Client: What surface of the target does this minibinder cover? The target is a SAM-dependent methyltransferase from Ilyobacter.

Target sequence: MTEKEILEKTVAFLEELGKKAGNMMPGDQRKYLARYSIGSMESLRRFWKYKKKQLDDIKGGQCGRFGPKRKSSS

Starting binder, 87 residues: SNEEAREIVSLIFEAKEKTDSPELNSIFELMMFILIYISNGELRKADKVLKRLEREVKRKNIPPEVRRLIERAIKLLKEMLEKKKSQ

Structure prediction before any mutation:
């Protein structure tokens, strides 16, 4: 798998997990997130946001761009 | 390190593709979060989730082909975690 494909799968994973947790009653949600040592939905959203940014950076630096090389955000 | 992370994610998704059992979803989810915690430097959380992962792998009925992929991913996760602890 390429770095882009891995980030795509990781982002999709976090989105699916966020949908599952978001549909739970608060007590169930807390138990579910605790399984992964996640303290809150806000922490889960931060993981998603960070991985999404990494993915977007790769997409924004793709072919057609001419200029100095950028540091990978992976 | 990035190559190790790519291999681990590849193993997780290969294992996931070889099974339709929803019972095993928690295993794949646990592995993904261990990797996230290692990459973020949250090594105590990575340890905690890794111990839970190992208990679940021991308890659950996992097809041999899928089990081999999971155990290989766990080996790599442990190696990556130990490297991070020594930094």

Consultant: It covers a mostly helical face. The target's F13, L14, L17, Y36, I38, L44 and F47 form a hydrophobic patch, bordered by K9, K20 and R35. The binder lays its second helix across the patch, with its first helix near the target's I6 and its third near R35 to S37. All structures and outcomes here are computed, not measured. Each variant is made from the incumbent, the best design so far, and compared with it.

Client: What do the binder changes Y37->K and E42->K do?

Consultant: Predicted binding is much weaker. In helix 2, lysine keeps the hydrogen bond to the target's S37 backbone but loses tyrosine's bond to the Y36 backbone and its contact with F47. Loop position 42 loses only a faint touch on F47. The missing ring is a plausible cause, though the changes are not separated.

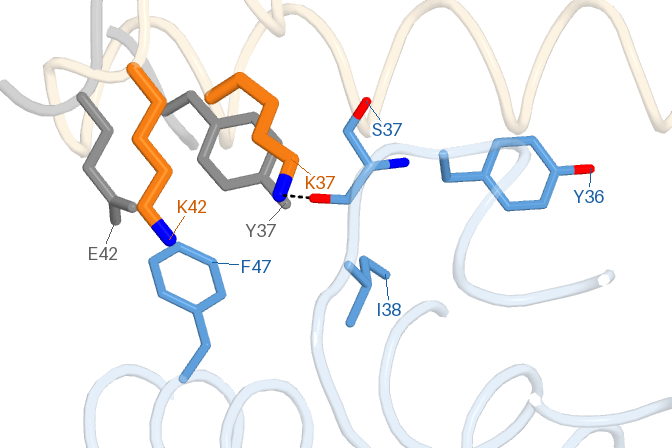
Y37->K and E42->K near target Y36, S37 and F47, with old side chains gray, new ones orange and target residues blue. These views use one predicted model apiece and draw its polar contacts as dashes; the description keeps to bonds found in a majority of the models.

Client: And L30->G, in helix 2?

Consultant: That is a predicted gain, and it becomes the incumbent. Leucine lies against the target's R35 and Y36, while glycine only grazes Y36. Fewer contacts do not explain a gain, but removing bulk may let the helix settle more comfortably.

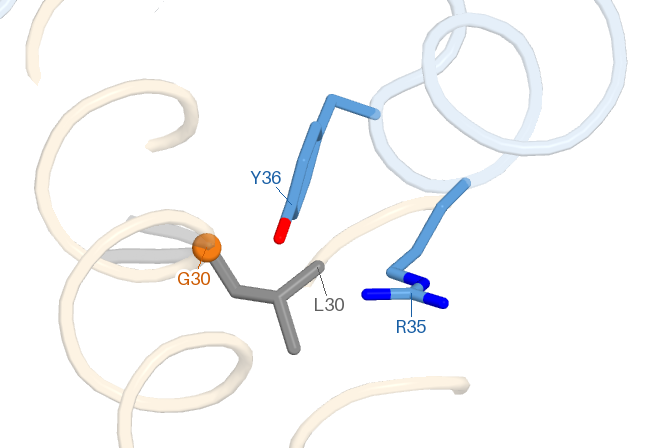
L30->G beside target R35 and Y36.

Client: What about I36->L with K58->R?

Consultant: The pair is predicted to be beneficial, and both carry forward. Binder position 36 keeps the target's F47 and trades L14 for K51, while position 58, in helix 3, has no lasting target contact either way. Leucine's shape and preference for helices may help, but neither change is tested alone.

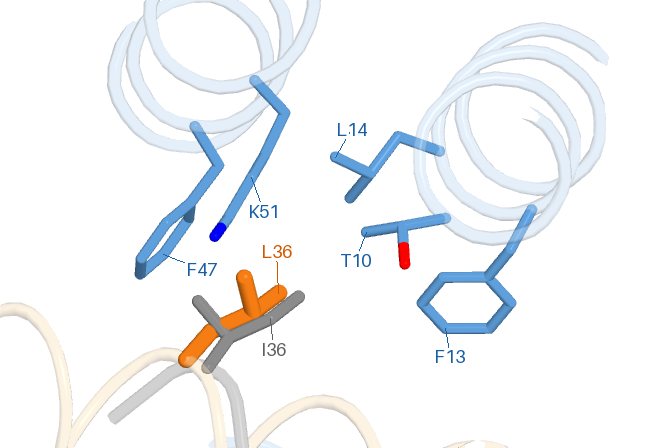
I36->L among target L14, F47 and K51.

Client: F33->M with L36->W?

Consultant: A large predicted loss. The binder's F33 nests among the target's F13, L14, L17, Y36, I38, L44 and F47, and methionine reaches only Y36, I38 and F47. Tryptophan also gives up the target's K51. The pocket probably needs a broad ring to fill it, although tryptophan's bulk may share the blame.

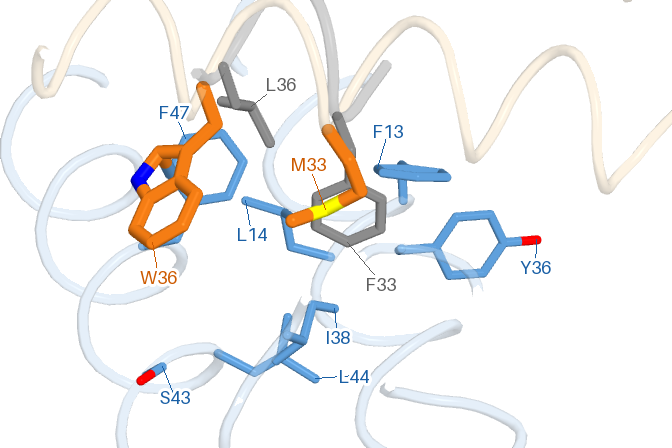
F33->M and L36->W facing target F13, L14, I38, L44 and F47.

Client: N25->V with Y37->F?

Consultant: Together they are predicted to be neutral, so the incumbent stays. Valine just brushes the target's K20. Phenylalanine loses the backbone hydrogen bonds but keeps the target's S37 and F47 and adds I38, while the binder's N40 replaces F33 against F47. This suggests the ring matters more than its hydroxyl.

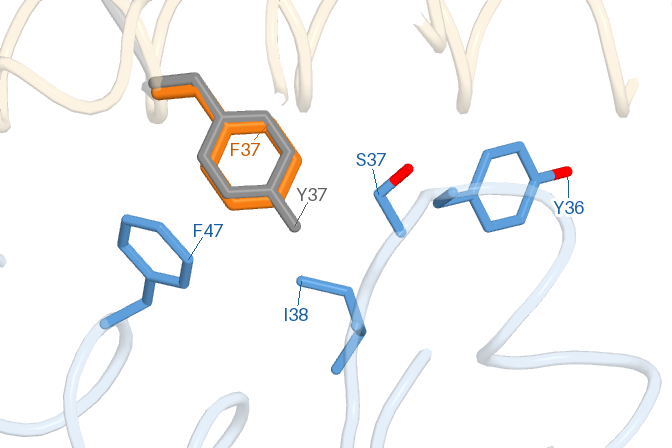
Y37->F near target S37, I38 and F47.

Client: What does E29->Q do in helix 2?

Consultant: It is predicted to be very damaging. Glutamine keeps the contacts with the target's F13, L17 and Y36 and the hydrogen bonds to Y32 and Y36, but lacks the charge for the salt bridge to K20. That difference alone need not explain so large a drop.

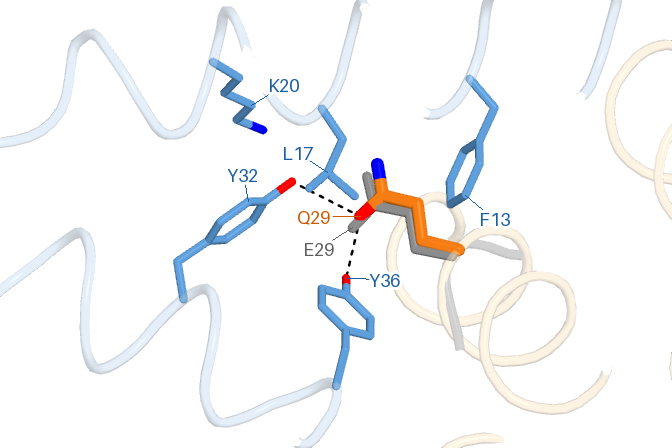
E29->Q among target F13, L17, K20, Y32 and Y36.

Client: V9->L, in helix 1?

Consultant: Predicted binding falls sharply. Both side chains meet the target's I6, so the contacts offer no explanation. There may be little room for anything larger than valine.

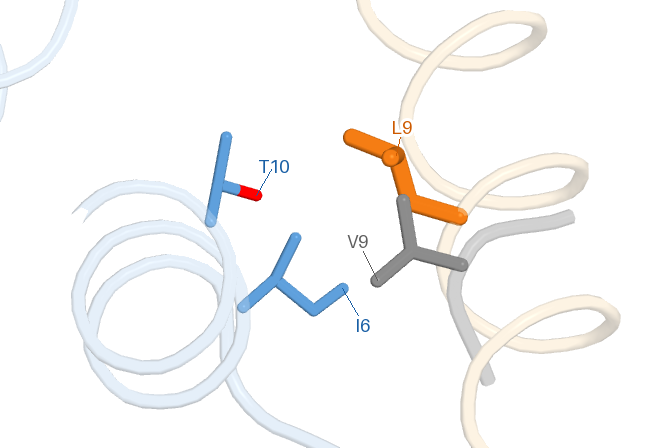
V9->L beside target I6 and T10.

Client: R6->H with M32->E?

Consultant: These are predicted to be strongly deleterious. Histidine keeps the target's I6 but loses T2, and glutamate keeps the target's F13 but loses T10. Placing a charge against a hydrophobic surface is probably costly, though either change could be responsible.

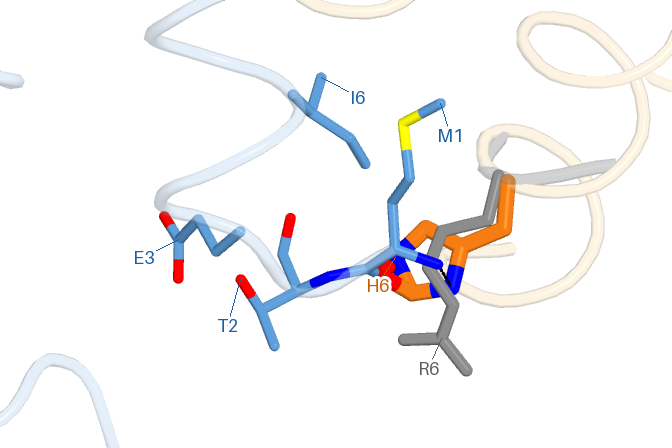
R6->H near target T2 and I6, with the old binder laid onto the new pose.

Client: Y37->I with V49->K?

Consultant: Predicted binding is far weaker. The complex cannot be placed reliably, so the new contacts are unknown. The pair removes the ring beside the target's F47 and puts a charge where valine, in helix 3, meets the target's Y36; either could unsettle the fit.

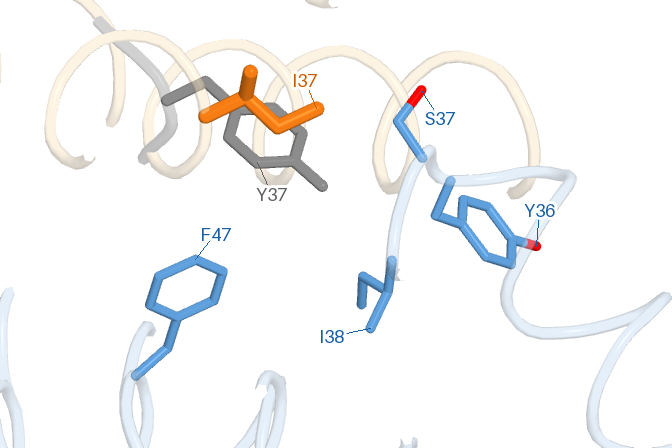
Y37->I with target Y36, S37, I38 and F47.

Client: How does E29->I fare?

Consultant: It is predicted to be tolerated, without displacing the incumbent. Isoleucine gives up the salt bridge and both hydrogen bonds yet still lies against the target's F13, L17 and Y36. The bridge is therefore dispensable in the model, perhaps because a nonpolar side chain suits these neighbors well enough to compensate.

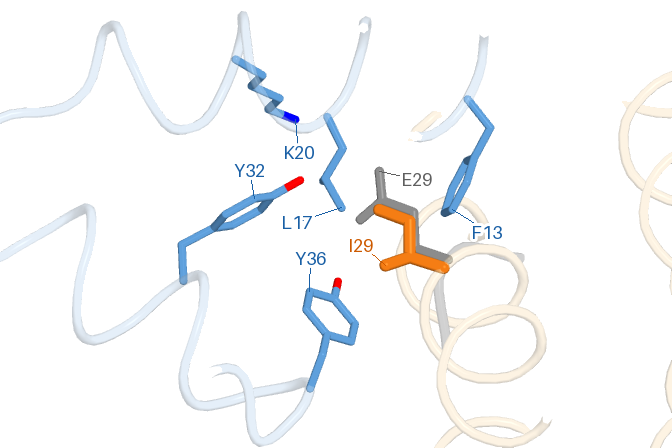
E29->I among target F13, L17, K20 and Y36.

Client: And E29->I combined with L36->Q?

Consultant: That brings a large predicted loss. Glutamine keeps the target's F47 but loses K51, and the binder's F33 and Y37 come away from the target's F13 and F47, respectively. Since E29->I alone is neutral, L36->Q is the likely cause, suggesting that a polar group sits poorly here.

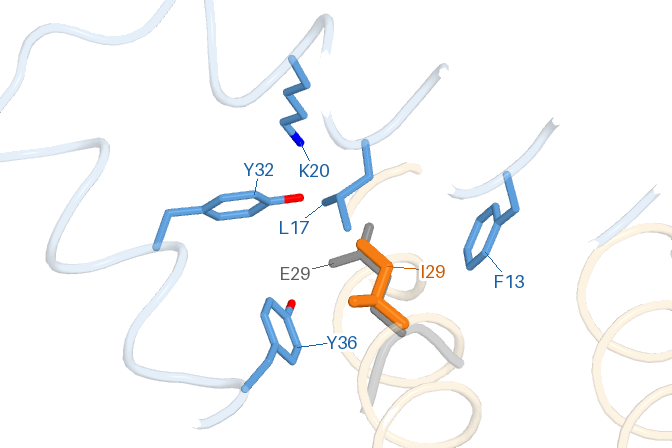
E29->I near target F13, L17 and Y36.

Client: V9->I?

Consultant: Predicted binding is weaker, though less so than with leucine. Contact with the target's I6 remains. Both substitutes add one carbon, which fits the inference that space is tight.

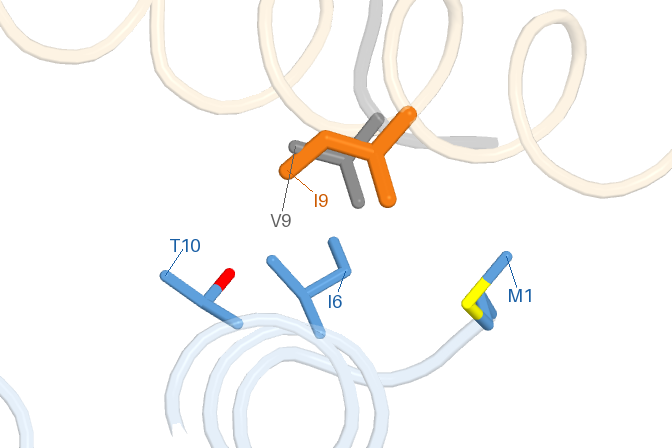
V9->I near target M1, I6 and T10.

Client: What about the binder's F13->E, in helix 1?

Consultant: It is predicted to be highly damaging. Glutamate gains a salt bridge with the target's K9, which the ring only rests against, but the binder's V9 loses I6 and its L36 loses F47. An exposed charge pair seemingly cannot repay the disturbed hydrophobic packing.

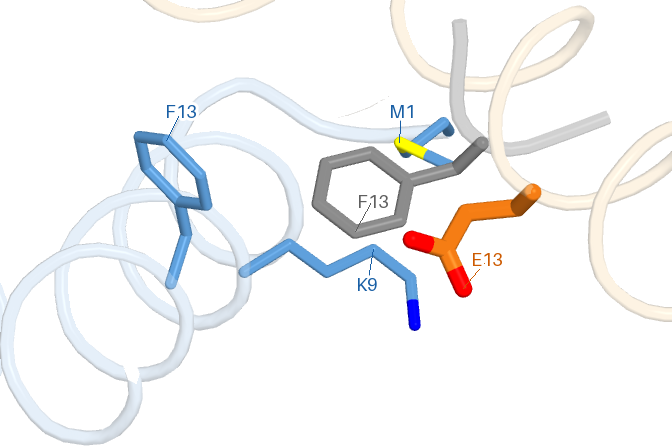
Binder F13->E beside target K9.

Client: R52->W, in helix 3?

Consultant: Predicted binding is essentially unchanged, and the incumbent stands. Tryptophan removes a positive charge near the target's R35 and touches both R35 and Y36. That apparent repulsion may cost little to begin with.

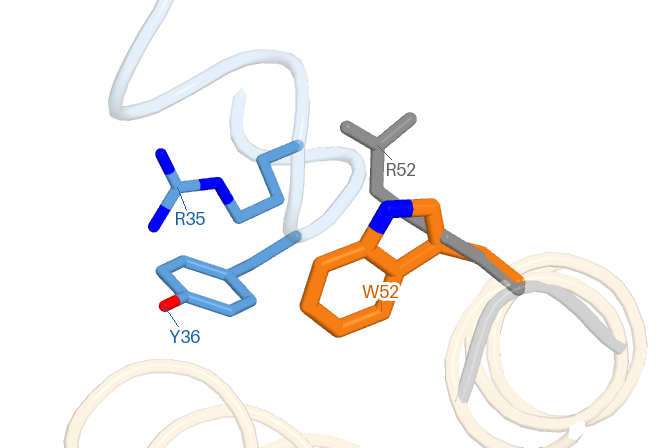
R52->W beside target R35 and Y36.

Client: E29->Y with E42->Q?

Consultant: The predicted loss is large. Tyrosine keeps the contacts with the target's F13, L17 and Y36, but swaps the bonds to K20, Y32 and Y36 for a hydrogen bond to E16. Position 42 still only skims the target's F47. The ring may be too bulky, though its effect is not isolated.

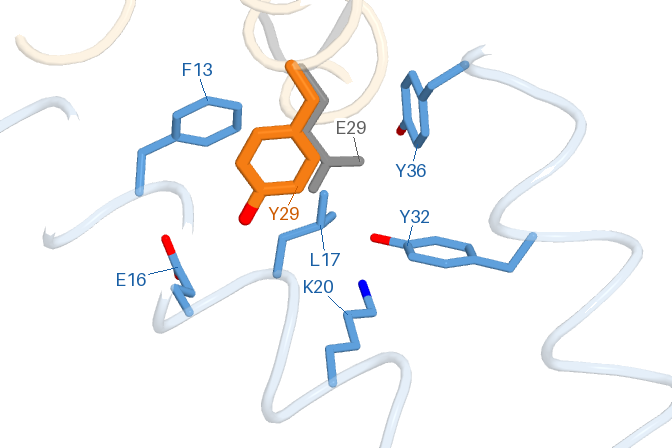
E29->Y among target F13, E16, L17, K20 and Y36.

Client: F13->I with E29->Q?

Consultant: Predicted binding is much weaker. Isoleucine touches the target's K9 and F13. Glutamine bonds to the target's F13 backbone in place of K20, Y32 and Y36, and the binder's F33 loses F13 and L44. E29->Q is already very costly alone, so this says little about isoleucine.

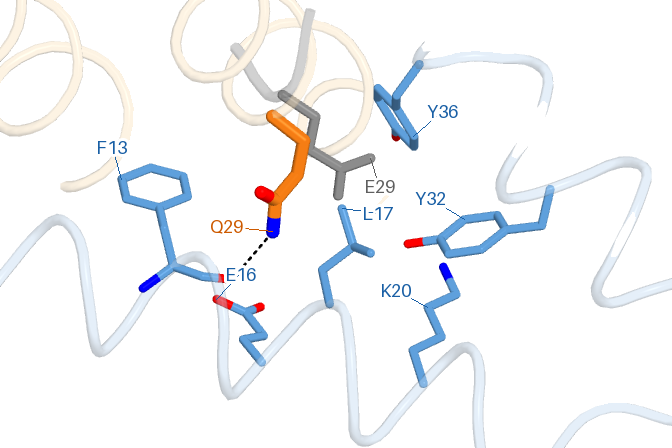
E29->Q near target F13, L17, K20 and Y36.

Client: S10->L with E29->D?

Consultant: They are predicted to be deleterious. Leucine, in helix 1, makes fuller contact with the target's M1. Aspartate keeps its hydrophobic neighbors but makes no bonds to the target's K20, Y32 or Y36. It may be too short, leaving an unpaired charge, though leucine's share is unknown.

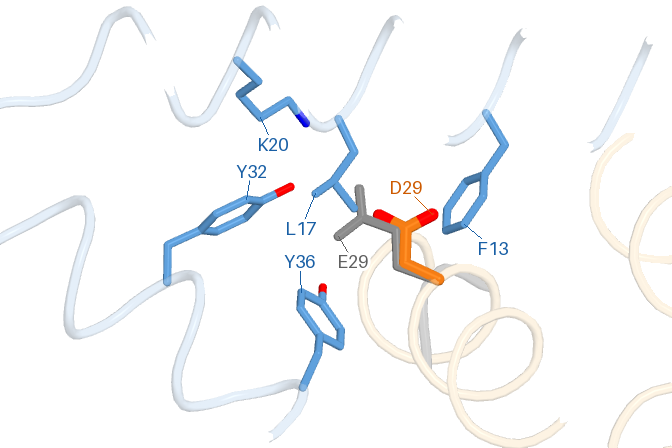
E29->D near target L17, K20, Y32 and Y36.

Client: E29->V?

Consultant: This is predicted to be neutral, and the incumbent remains. Like isoleucine, valine meets the target's F13, L17 and Y36 without polar bonds. The site seems to accept either a fully paired glutamate or a compact nonpolar group.

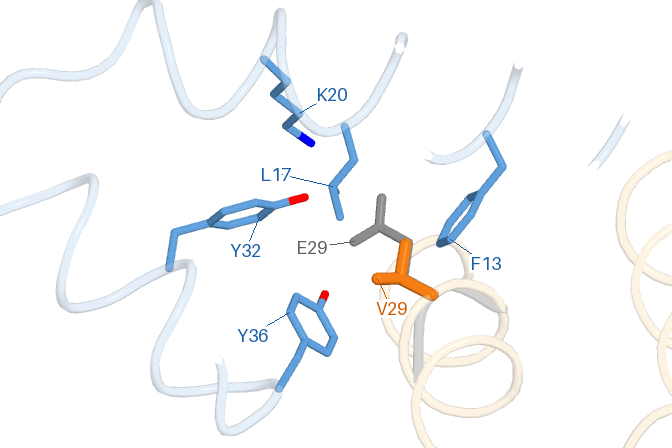
E29->V among target F13, L17 and Y36.

Client: K48->T, in helix 3?

Consultant: There is no real predicted gain or loss, so it is not kept. Either residue has only marginal contact with the target's S37. The binder's R52 no longer sits close to the like charge of R35, with no evident benefit.

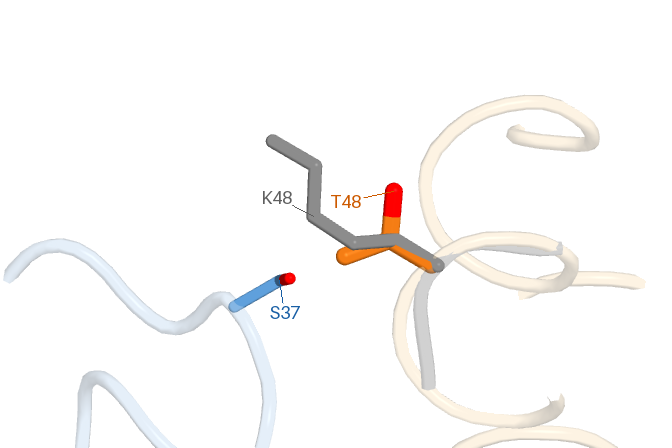
K48->T near target S37.

Client: Which design is best overall?

Consultant: The one carrying L30->G, I36->L and K58->R. Its predicted binding is much stronger than the starting design's, and its interface is modelled with confidence.

Final sequence: SNEEAREIVSLIFEAKEKTDSPELNSIFEGMMFILLYISNGELRKADKVLKRLEREVRRKNIPPEVRRLIERAIKLLKEMLEKKKSQ

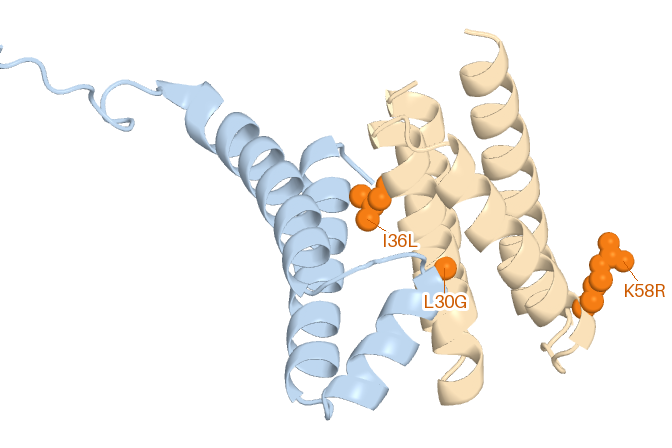
The final complex, with the target pale blue, the binder pale orange and side chains that differ from the start as orange spheres.

Client: So what does this target want from a binder?

Consultant: The predictions favor a closely fitted hydrophobic face on helix 2. On the binder, that means F33 in the central pocket, M32 against the target's T10 and F13, and leucine at 36 and an aromatic ring at 37 beside the target's F47, though the evidence for these comes from paired changes. Position 30 does better as glycine than leucine. Position 29 takes glutamate, isoleucine or valine, and helix 1 is best left with V9 and F13. Positions 48 and 52 look more forgiving.

The predictions argue against glutamine at 29, extra bulk at 9 and glutamate at 13, and more tentatively against aspartate or tyrosine at 29, polar groups at 32 or 36, and losing the rings at 33 or 37. They do not favor giving up hydrophobic fit for a new salt bridge.